The target is a DUF124 domain-containing protein from Reyranella sp.

Target sequence: MQYLGALRGEGTLVGSDGQSFGHVDYDIDGFVSHTKEVVGSGELQMPPEALDLAFGRTDLVLQTEGGLSLALRFSGKRLANGSGAAHVDITAGLPPRQKWRRR

Starting nanobody binder, numbered sequentially along the chain: QVQLQESGGGSVQAGGSLKLSCAASGRTSSIYSIGWFRQAPGQDREFVATILWNGDTYYADSVKGRFTISRDNAKNTGYLQMNSLKPEDTAVYYCAAAEYRAVGSERRFKYWGQGTQVTVSS

The predicted pose of the binder on its target:
Amino acid sequence: MQYLGALRGEGTLVGSDGQSFGHVDYDIDGFVSHTKEVVGSGELQMPPEALDLAFGRTDLVLQTEGGLSLALRFSGKRLANGSGAAHVDITAGLPPRQKWRRR
Amino acid sequence: QVQLQESGGGSVQAGGSLKLSCAASGRTSSIYSIGWFRQAPGQDREFVATILWNGDTYYADSVKGRFTISRDNAKNTGYLQMNSLKPEDTAVYYCAAAEYRAVGSERRFKYWGQGTQVTVSS
């Protein structure tokens, strides 16, 4: 897969039912998938209590301060109890491959 | 808890090939991602390639088609085959590892080797 670069910033995690899970810091790697789509994977950091409520949901969108709406799924197991960190896959909403920094 | 040691660096002429190795020791069962980064003098460390436990591979655009990353999970060793080397590939090459999926953001890699010099002469 072709690596496109990283996006790092802040946003709000929301569900399709309108529930907000609050503030999130994110750090996402972007790449071109085998199907030629721009997808990503990375890590969220958020309050542990909010993460407990959100973890495992399949309807989540990260609304970034930069104006992106990133569809995401948690990947792997819930980390240690009380952790605010989670690993995620980004399935939609990333910038087109031409808008990433070349590096 | 995990130690990484690079080997295989050296000097070659432009157009040549080198194969780097990254031997892991310690709690190697926790390694999911093995990555290679490089740093030329006066420049920031940059992503080269990553391989995941499941075999998925990722490359920087500058090396795609010339470099091939691989791993031997039984030996806890990662490899970087570098073909068609150019003078701009001259750098210290670092092996890195993560316990989770990490691709090209160096902040996500927890373990780092000490680096091996690659020098490509024209």

Every structure and effect described here is a computer prediction, not a measurement.

## Round 1

Problem: Binder Y58, in CDR2, rests on target M1 and F31. In CDR3, Y100 lies against target L79 and H87, and A102 grazes target D29. Would you keep or drop a variant with Y58V, Y100R and A102Y?

Solution: Keep it; predicted binding improves, and it becomes the baseline. V58 contacts target M1, Q2 and Y3. R100 retains the tyrosine's contacts and hydrogen bonds to the backbone of target K77. Y102 reaches target G42, E43 and H87, hydrogen bonding to the glutamate. Filling that space may help, but the mutations' effects cannot be separated.

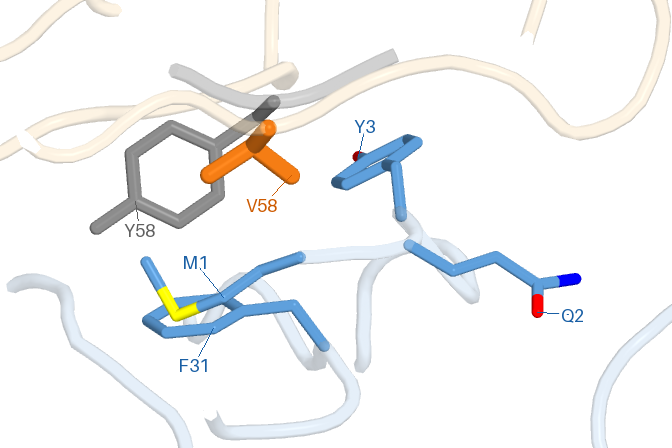
Y58V beside target M1, Q2, Y3 and F31, with the old side chain gray, the new one orange and target residues blue. Throughout, dashed lines are the polar contacts of just the one model drawn; the text goes by what most predictions agree on, which may be fewer bonds.

## Round 2

Problem: Binder R100 contacts target K77, L79 and H87. R101 forms a salt bridge with target D89 and backbone hydrogen bonds with target S41 and H87, while R107 lies against target R8. Assess whether R100L, R101H and R107E together damage binding.

Solution: They do; predicted binding suffers badly, and the baseline stays. The binder cannot be placed reliably, so its contacts are unknown. Losing so much positive charge may suit this partly acidic surface poorly.

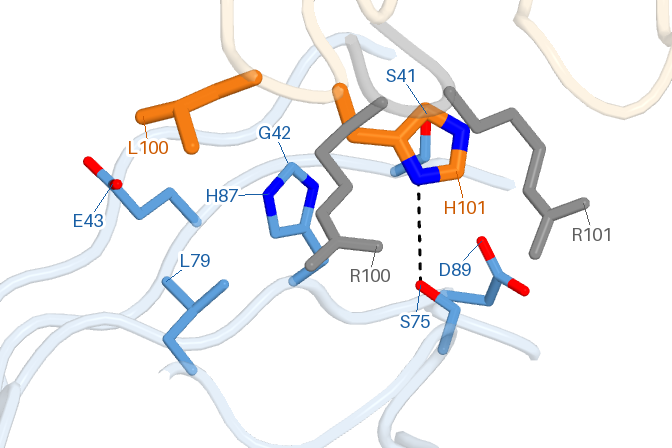
R101H and R100L near target S41, L79, H87 and D89.

## Round 3

Problem: Binder T57 pairs backbone to backbone with target M1, and R101 pairs with the negative charge of target D89. Does combining T57M and R101F weaken or strengthen the association?

Solution: It greatly weakens the predicted association and is dropped. No dependable structure emerges. Methionine can keep a backbone bond, whereas phenylalanine cannot form a salt bridge, making R101F the likelier cause.

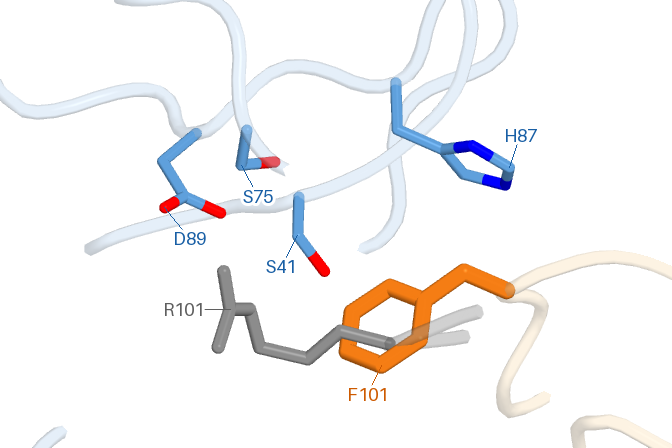
R101F near target S41, S75, H87 and D89.

## Round 4

Problem: Binder R100 sits against target L79 and H87, R101 pairs with target D89, and S105 makes a backbone hydrogen bond to target D29. Does a variant with R100L, R101N and S105Q bind more tightly than the baseline?

Solution: No, it is predicted to bind less tightly and is set aside. Its placement is uncertain. Lost charge or a bulkier residue at 105 could be responsible.

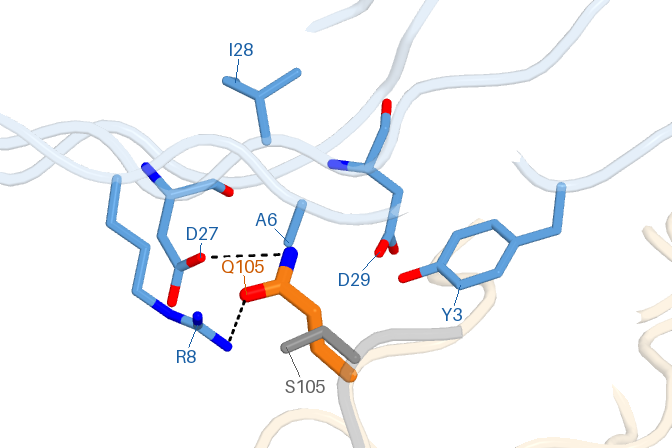
S105Q among target Y3, R8, D27 and D29.

## Round 5

Problem: Binder T57 bonds to the backbone of target M1, and V58 touches target M1, Q2 and Y3. Would you keep or drop a variant with T57M and V58Y?

Solution: Keep it; modelled binding improves, giving a new baseline. M57 preserves the backbone bond, and the restored Y58 covers target M1 and F31. Elsewhere, binder R100 gains a salt bridge with target E43 but leaves target H87. An aromatic ring's reach to target F31 may help, though neither mutation is tested alone.

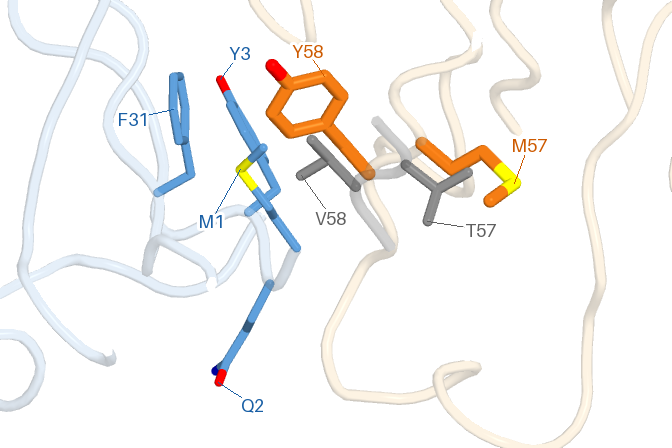
V58Y and T57M beside target M1, Q2, Y3 and F31.

## Round 6

Problem: Binder R107 lies against another arginine, target R8. Assess whether R107L damages binding.

Solution: It doesn't; predicted binding improves, and R107L joins the baseline. L107 still touches target R8. Leucine probably relieves repulsion between the positive charges while keeping contact with the target side chain.

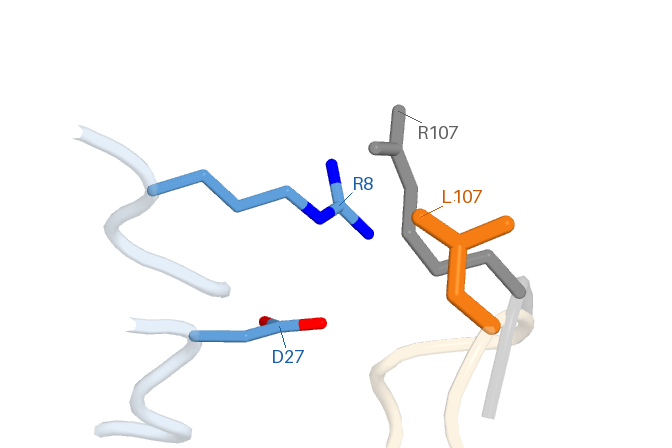
R107L near target R8 and D27.

## Round 7

Problem: Binder S30 in CDR1 and W53 in CDR2 make no consistent target contact, while R101 engages target H87 and D89. Do S30G, W53S and R101F together weaken or strengthen the association?

Solution: They weaken it in the prediction, so the baseline stands. G30 and S53 also lack consistent contacts. F101 rests on target F31, S41 and H87 and keeps a backbone hydrogen bond, but the salt bridge disappears. Binder Y102 and R108 lose some packing too. The ring's new contacts apparently fail to offset these losses.

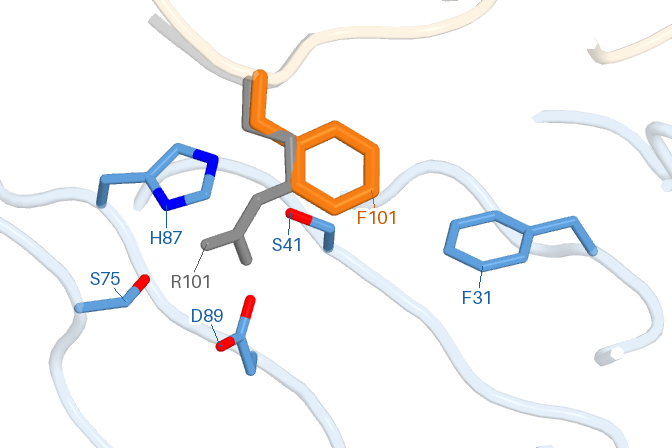
R101F among target F31, S41, H87 and D89.

## Round 8

Problem: Binder R101 contacts target H87 and D89, and K110 has no regular partner on the target. Does a variant with R101F and K110H bind more tightly than the baseline?

Solution: No, far less tightly by prediction, and it is discarded. No reliable arrangement of the complex is found. Both mutations reduce CDR3's positive charge, but R101F is more suspect because it replaces a contacting residue.

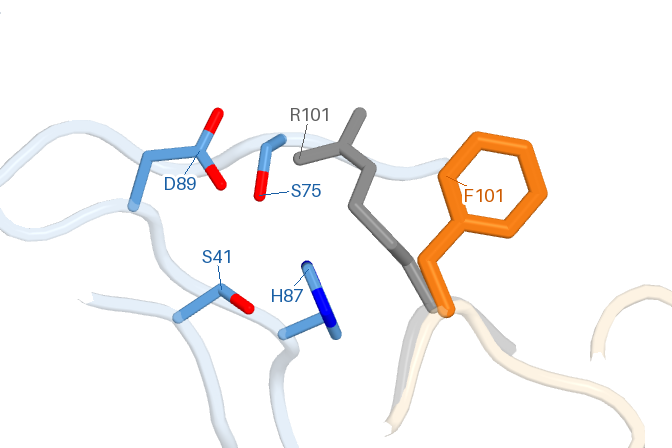
R101F, laid onto the earlier design's pose, near target S41, S75, H87 and D89.

## Round 9

Problem: Binder R100 touches target L79, R101 engages target H87 and D89, and Y102 covers target G42, E43 and H87. Would you keep or drop a variant with R100Y, R101F and Y102A?

Solution: Drop it; computed binding suffers greatly. Y100 still meets target L79, and F101 lies on target F31, S41 and H87, but A102 only brushes target D29. Losing both the arginine's salt bridge and the contacts of Y102 may explain the decline.

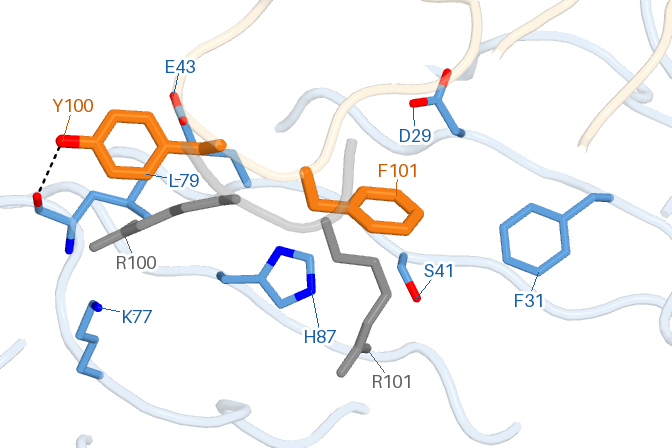
R101F and R100Y near target F31, S41, L79 and H87.

## Round 10

Problem: Binder R101 pairs with target D89, and Y102 hydrogen bonds to target E43. Assess whether R101F and Y102A damage binding when R100 is retained.

Solution: They do; predicted binding falls steeply, and the baseline holds. F101 touches target S41 and H87, A102 hardly reaches target D29, and both polar interactions are gone. A large loss therefore does not require a mutation at 100.

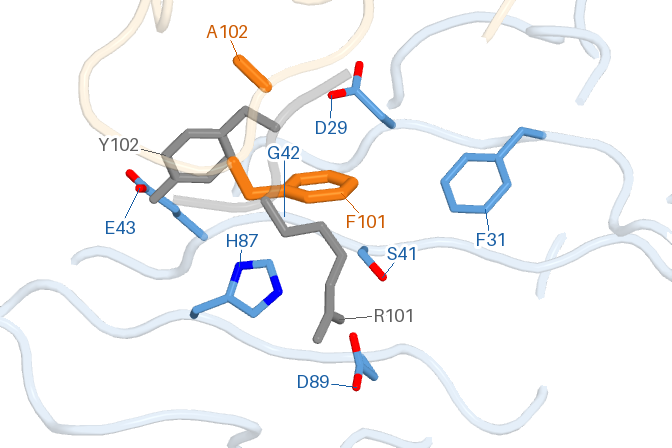
R101F and Y102A near target D29, S41, E43, H87 and D89.

## Round 11

Problem: Binder Y102 contacts target G42, E43 and H87. S105 hydrogen bonds to target Y3, R8, D27 and D29, and R108 forms salt bridges with target D27 and E43. Do Y102I, S105N and R108H together weaken or strengthen the association?

Solution: They sharply weaken the modelled association and are rejected. The binder's position is unresolved. Asparagine may fit the serine's site poorly, and histidine, shorter and mostly neutral, is unlikely to preserve the salt bridges.

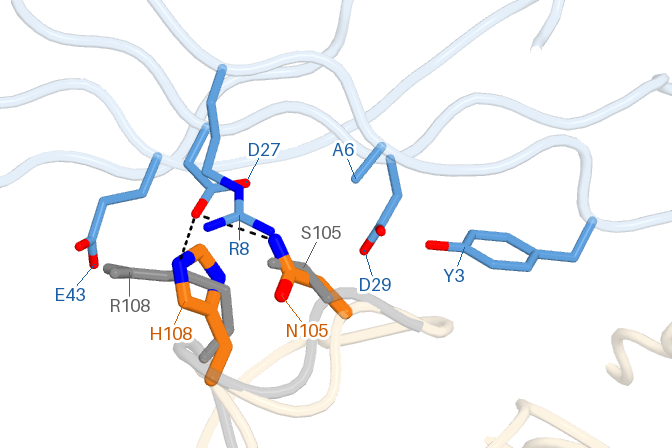
S105N and R108H near target R8, D27, D29 and E43.

## Round 12

Problem: Binder S105 makes backbone hydrogen bonds to target Y3 and D29, and side-chain ones to target R8 and D27. Does the S105A variant bind more tightly than the baseline?

Solution: No, it is expected to bind far less tightly and is dropped. There is no trustworthy structure to inspect. However, alanine is serine without its hydroxyl, which suggests that this group's hydrogen bonding helps anchor CDR3.

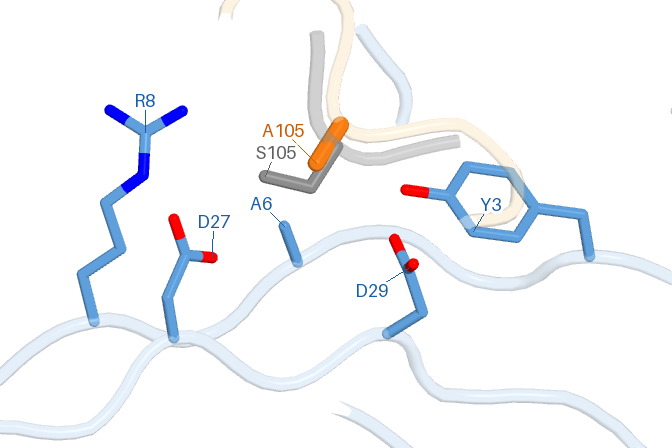
S105A among target Y3, A6, R8, D27 and D29.

## Round 13

Problem: Binder R100 touches target L79, Y102 hydrogen bonds to target E43, and the S105 hydroxyl engages target R8 and D27. Would you keep or drop a variant with R100F, Y102F and S105T?

Solution: Drop it; predicted binding suffers severely, leaving no credible placement. F102 lacks tyrosine's hydroxyl, and F100 carries no charge. T105 keeps a hydroxyl, but its extra methyl may crowd the site. Any of these could contribute.

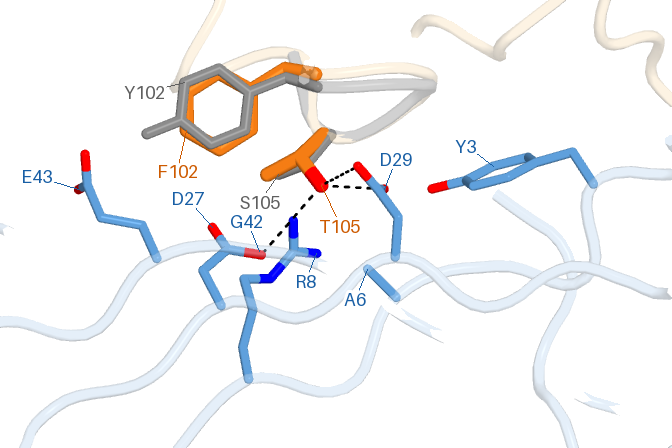
S105T and Y102F near target R8, D27, G42 and E43.

## Round 14

Problem: Binder R101 lies against target H87, makes a backbone hydrogen bond to it, and forms a salt bridge with target D89. Assess whether R101F alone damages binding.

Solution: It does; computed binding is far worse, and the baseline is unchanged. The new contacts cannot be determined, but this mutation by itself is enough for a large loss. Arginine's charge or flexible reach probably supplies something a rigid, nonpolar ring cannot.

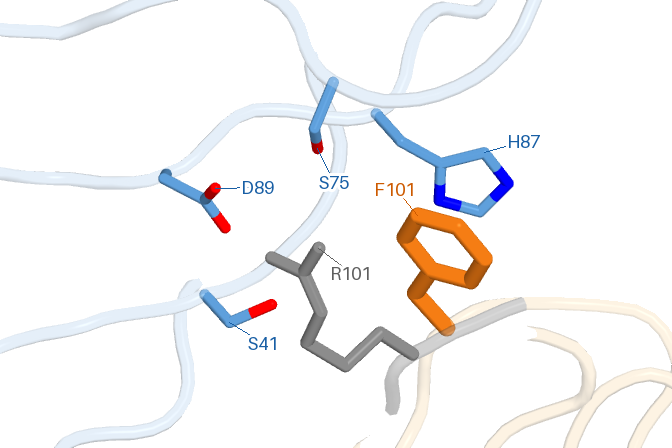
R101F beside target S41, S75, H87 and D89.

## Round 15

Problem: Binder Y58 rests on target M1 and F31, R100 on target L79, and Y102 on target G42, E43 and H87. Do Y58F, R100L and Y102V together weaken or strengthen the association?

Solution: They strengthen the predicted association and form the new baseline. F58 keeps the ring's contacts, L100 meets target H87, and V102 only skims target D29. Binder R101 leaves target H87, while R108 shifts its salt bridge from target D27 to D29 and reaches target G42. The loop may settle more favorably as a whole, though no single mutation can take the credit. The contacts of Y102 are evidently dispensable in this combination.

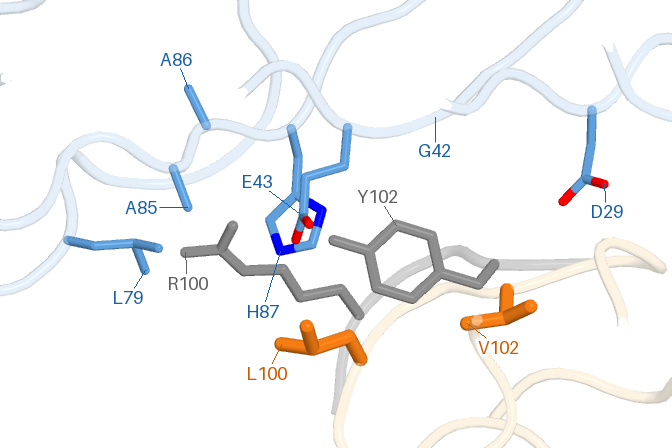
R100L and Y102V near target D29, G42, E43, L79 and H87.

## Round 16

Problem: Binder F58 lies on target M1 and F31, and R101 now only grazes target S41. Does a variant with F58Y and R101F bind more tightly than the baseline?

Solution: No, it is predicted to bind far less tightly and is not kept. Y58 holds the same contacts, and F101 settles against target S41. These contacts do not explain the loss, although round 14 points toward R101F.

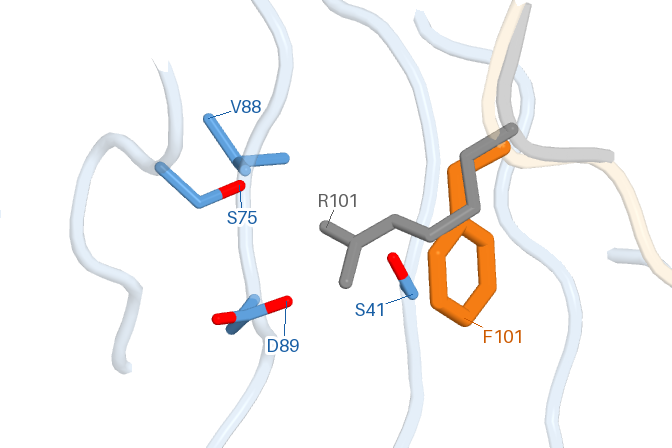
R101F near target S41, S75, V88 and D89.

## What the target wants

The best design comes from round 15. It differs from the start by T57M, Y58F, Y100L, A102V and R107L, and is predicted to bind far better, with a confidently modelled interface.

Final sequence: QVQLQESGGGSVQAGGSLKLSCAASGRTSSIYSIGWFRQAPGQDREFVATILWNGDMFYADSVKGRFTISRDNAKNTGYLQMNSLKPEDTAVYYCAAAELRVVGSELRFKYWGQGTQVTVSS

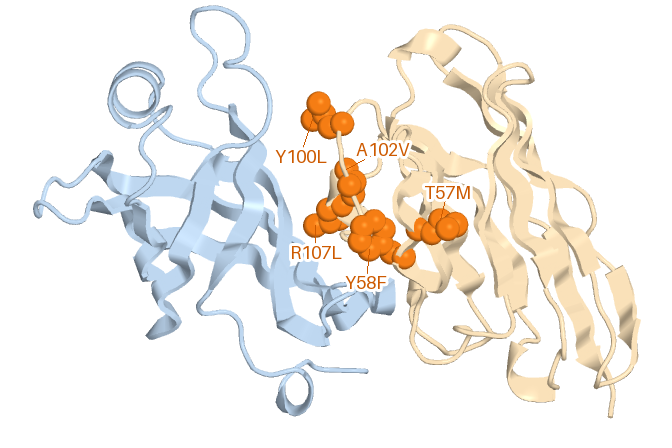
The final complex, with the target pale blue, the binder pale orange and side chains that differ from the start as orange spheres.

The predictions favor a binder that grips the target's strands with both CDR2 and CDR3. In CDR2, M57 and Y59 pair through their backbones with target M1, and Y59 also with target Y3. An aromatic ring at binder position 58 covers target M1 and F31, with no apparent need for a hydroxyl. Framework residues F47 and D61 add contacts with target Y3 and Q2, respectively.

In CDR3, V103, G104 and S105 make backbone hydrogen bonds around target Y3 and D29. The predictions favor serine at 105, whose hydroxyl reaches target D27, and neutral leucine over arginine at 107, beside target R8. Binder R108 supplies a positive charge for target D29, though it is never tested alone. Arginine is also favored at 101, even though its salt bridge is absent from the final interface, so overall charge or loop shape may matter. Binder positions 100 and 102 are more permissive, with leucine and valine serving well together.

The predictions argue most directly against R101F, S105A and an arginine facing target R8. Every other replacement tried at binder positions 101 and 105 also fares worse, though always alongside other mutations.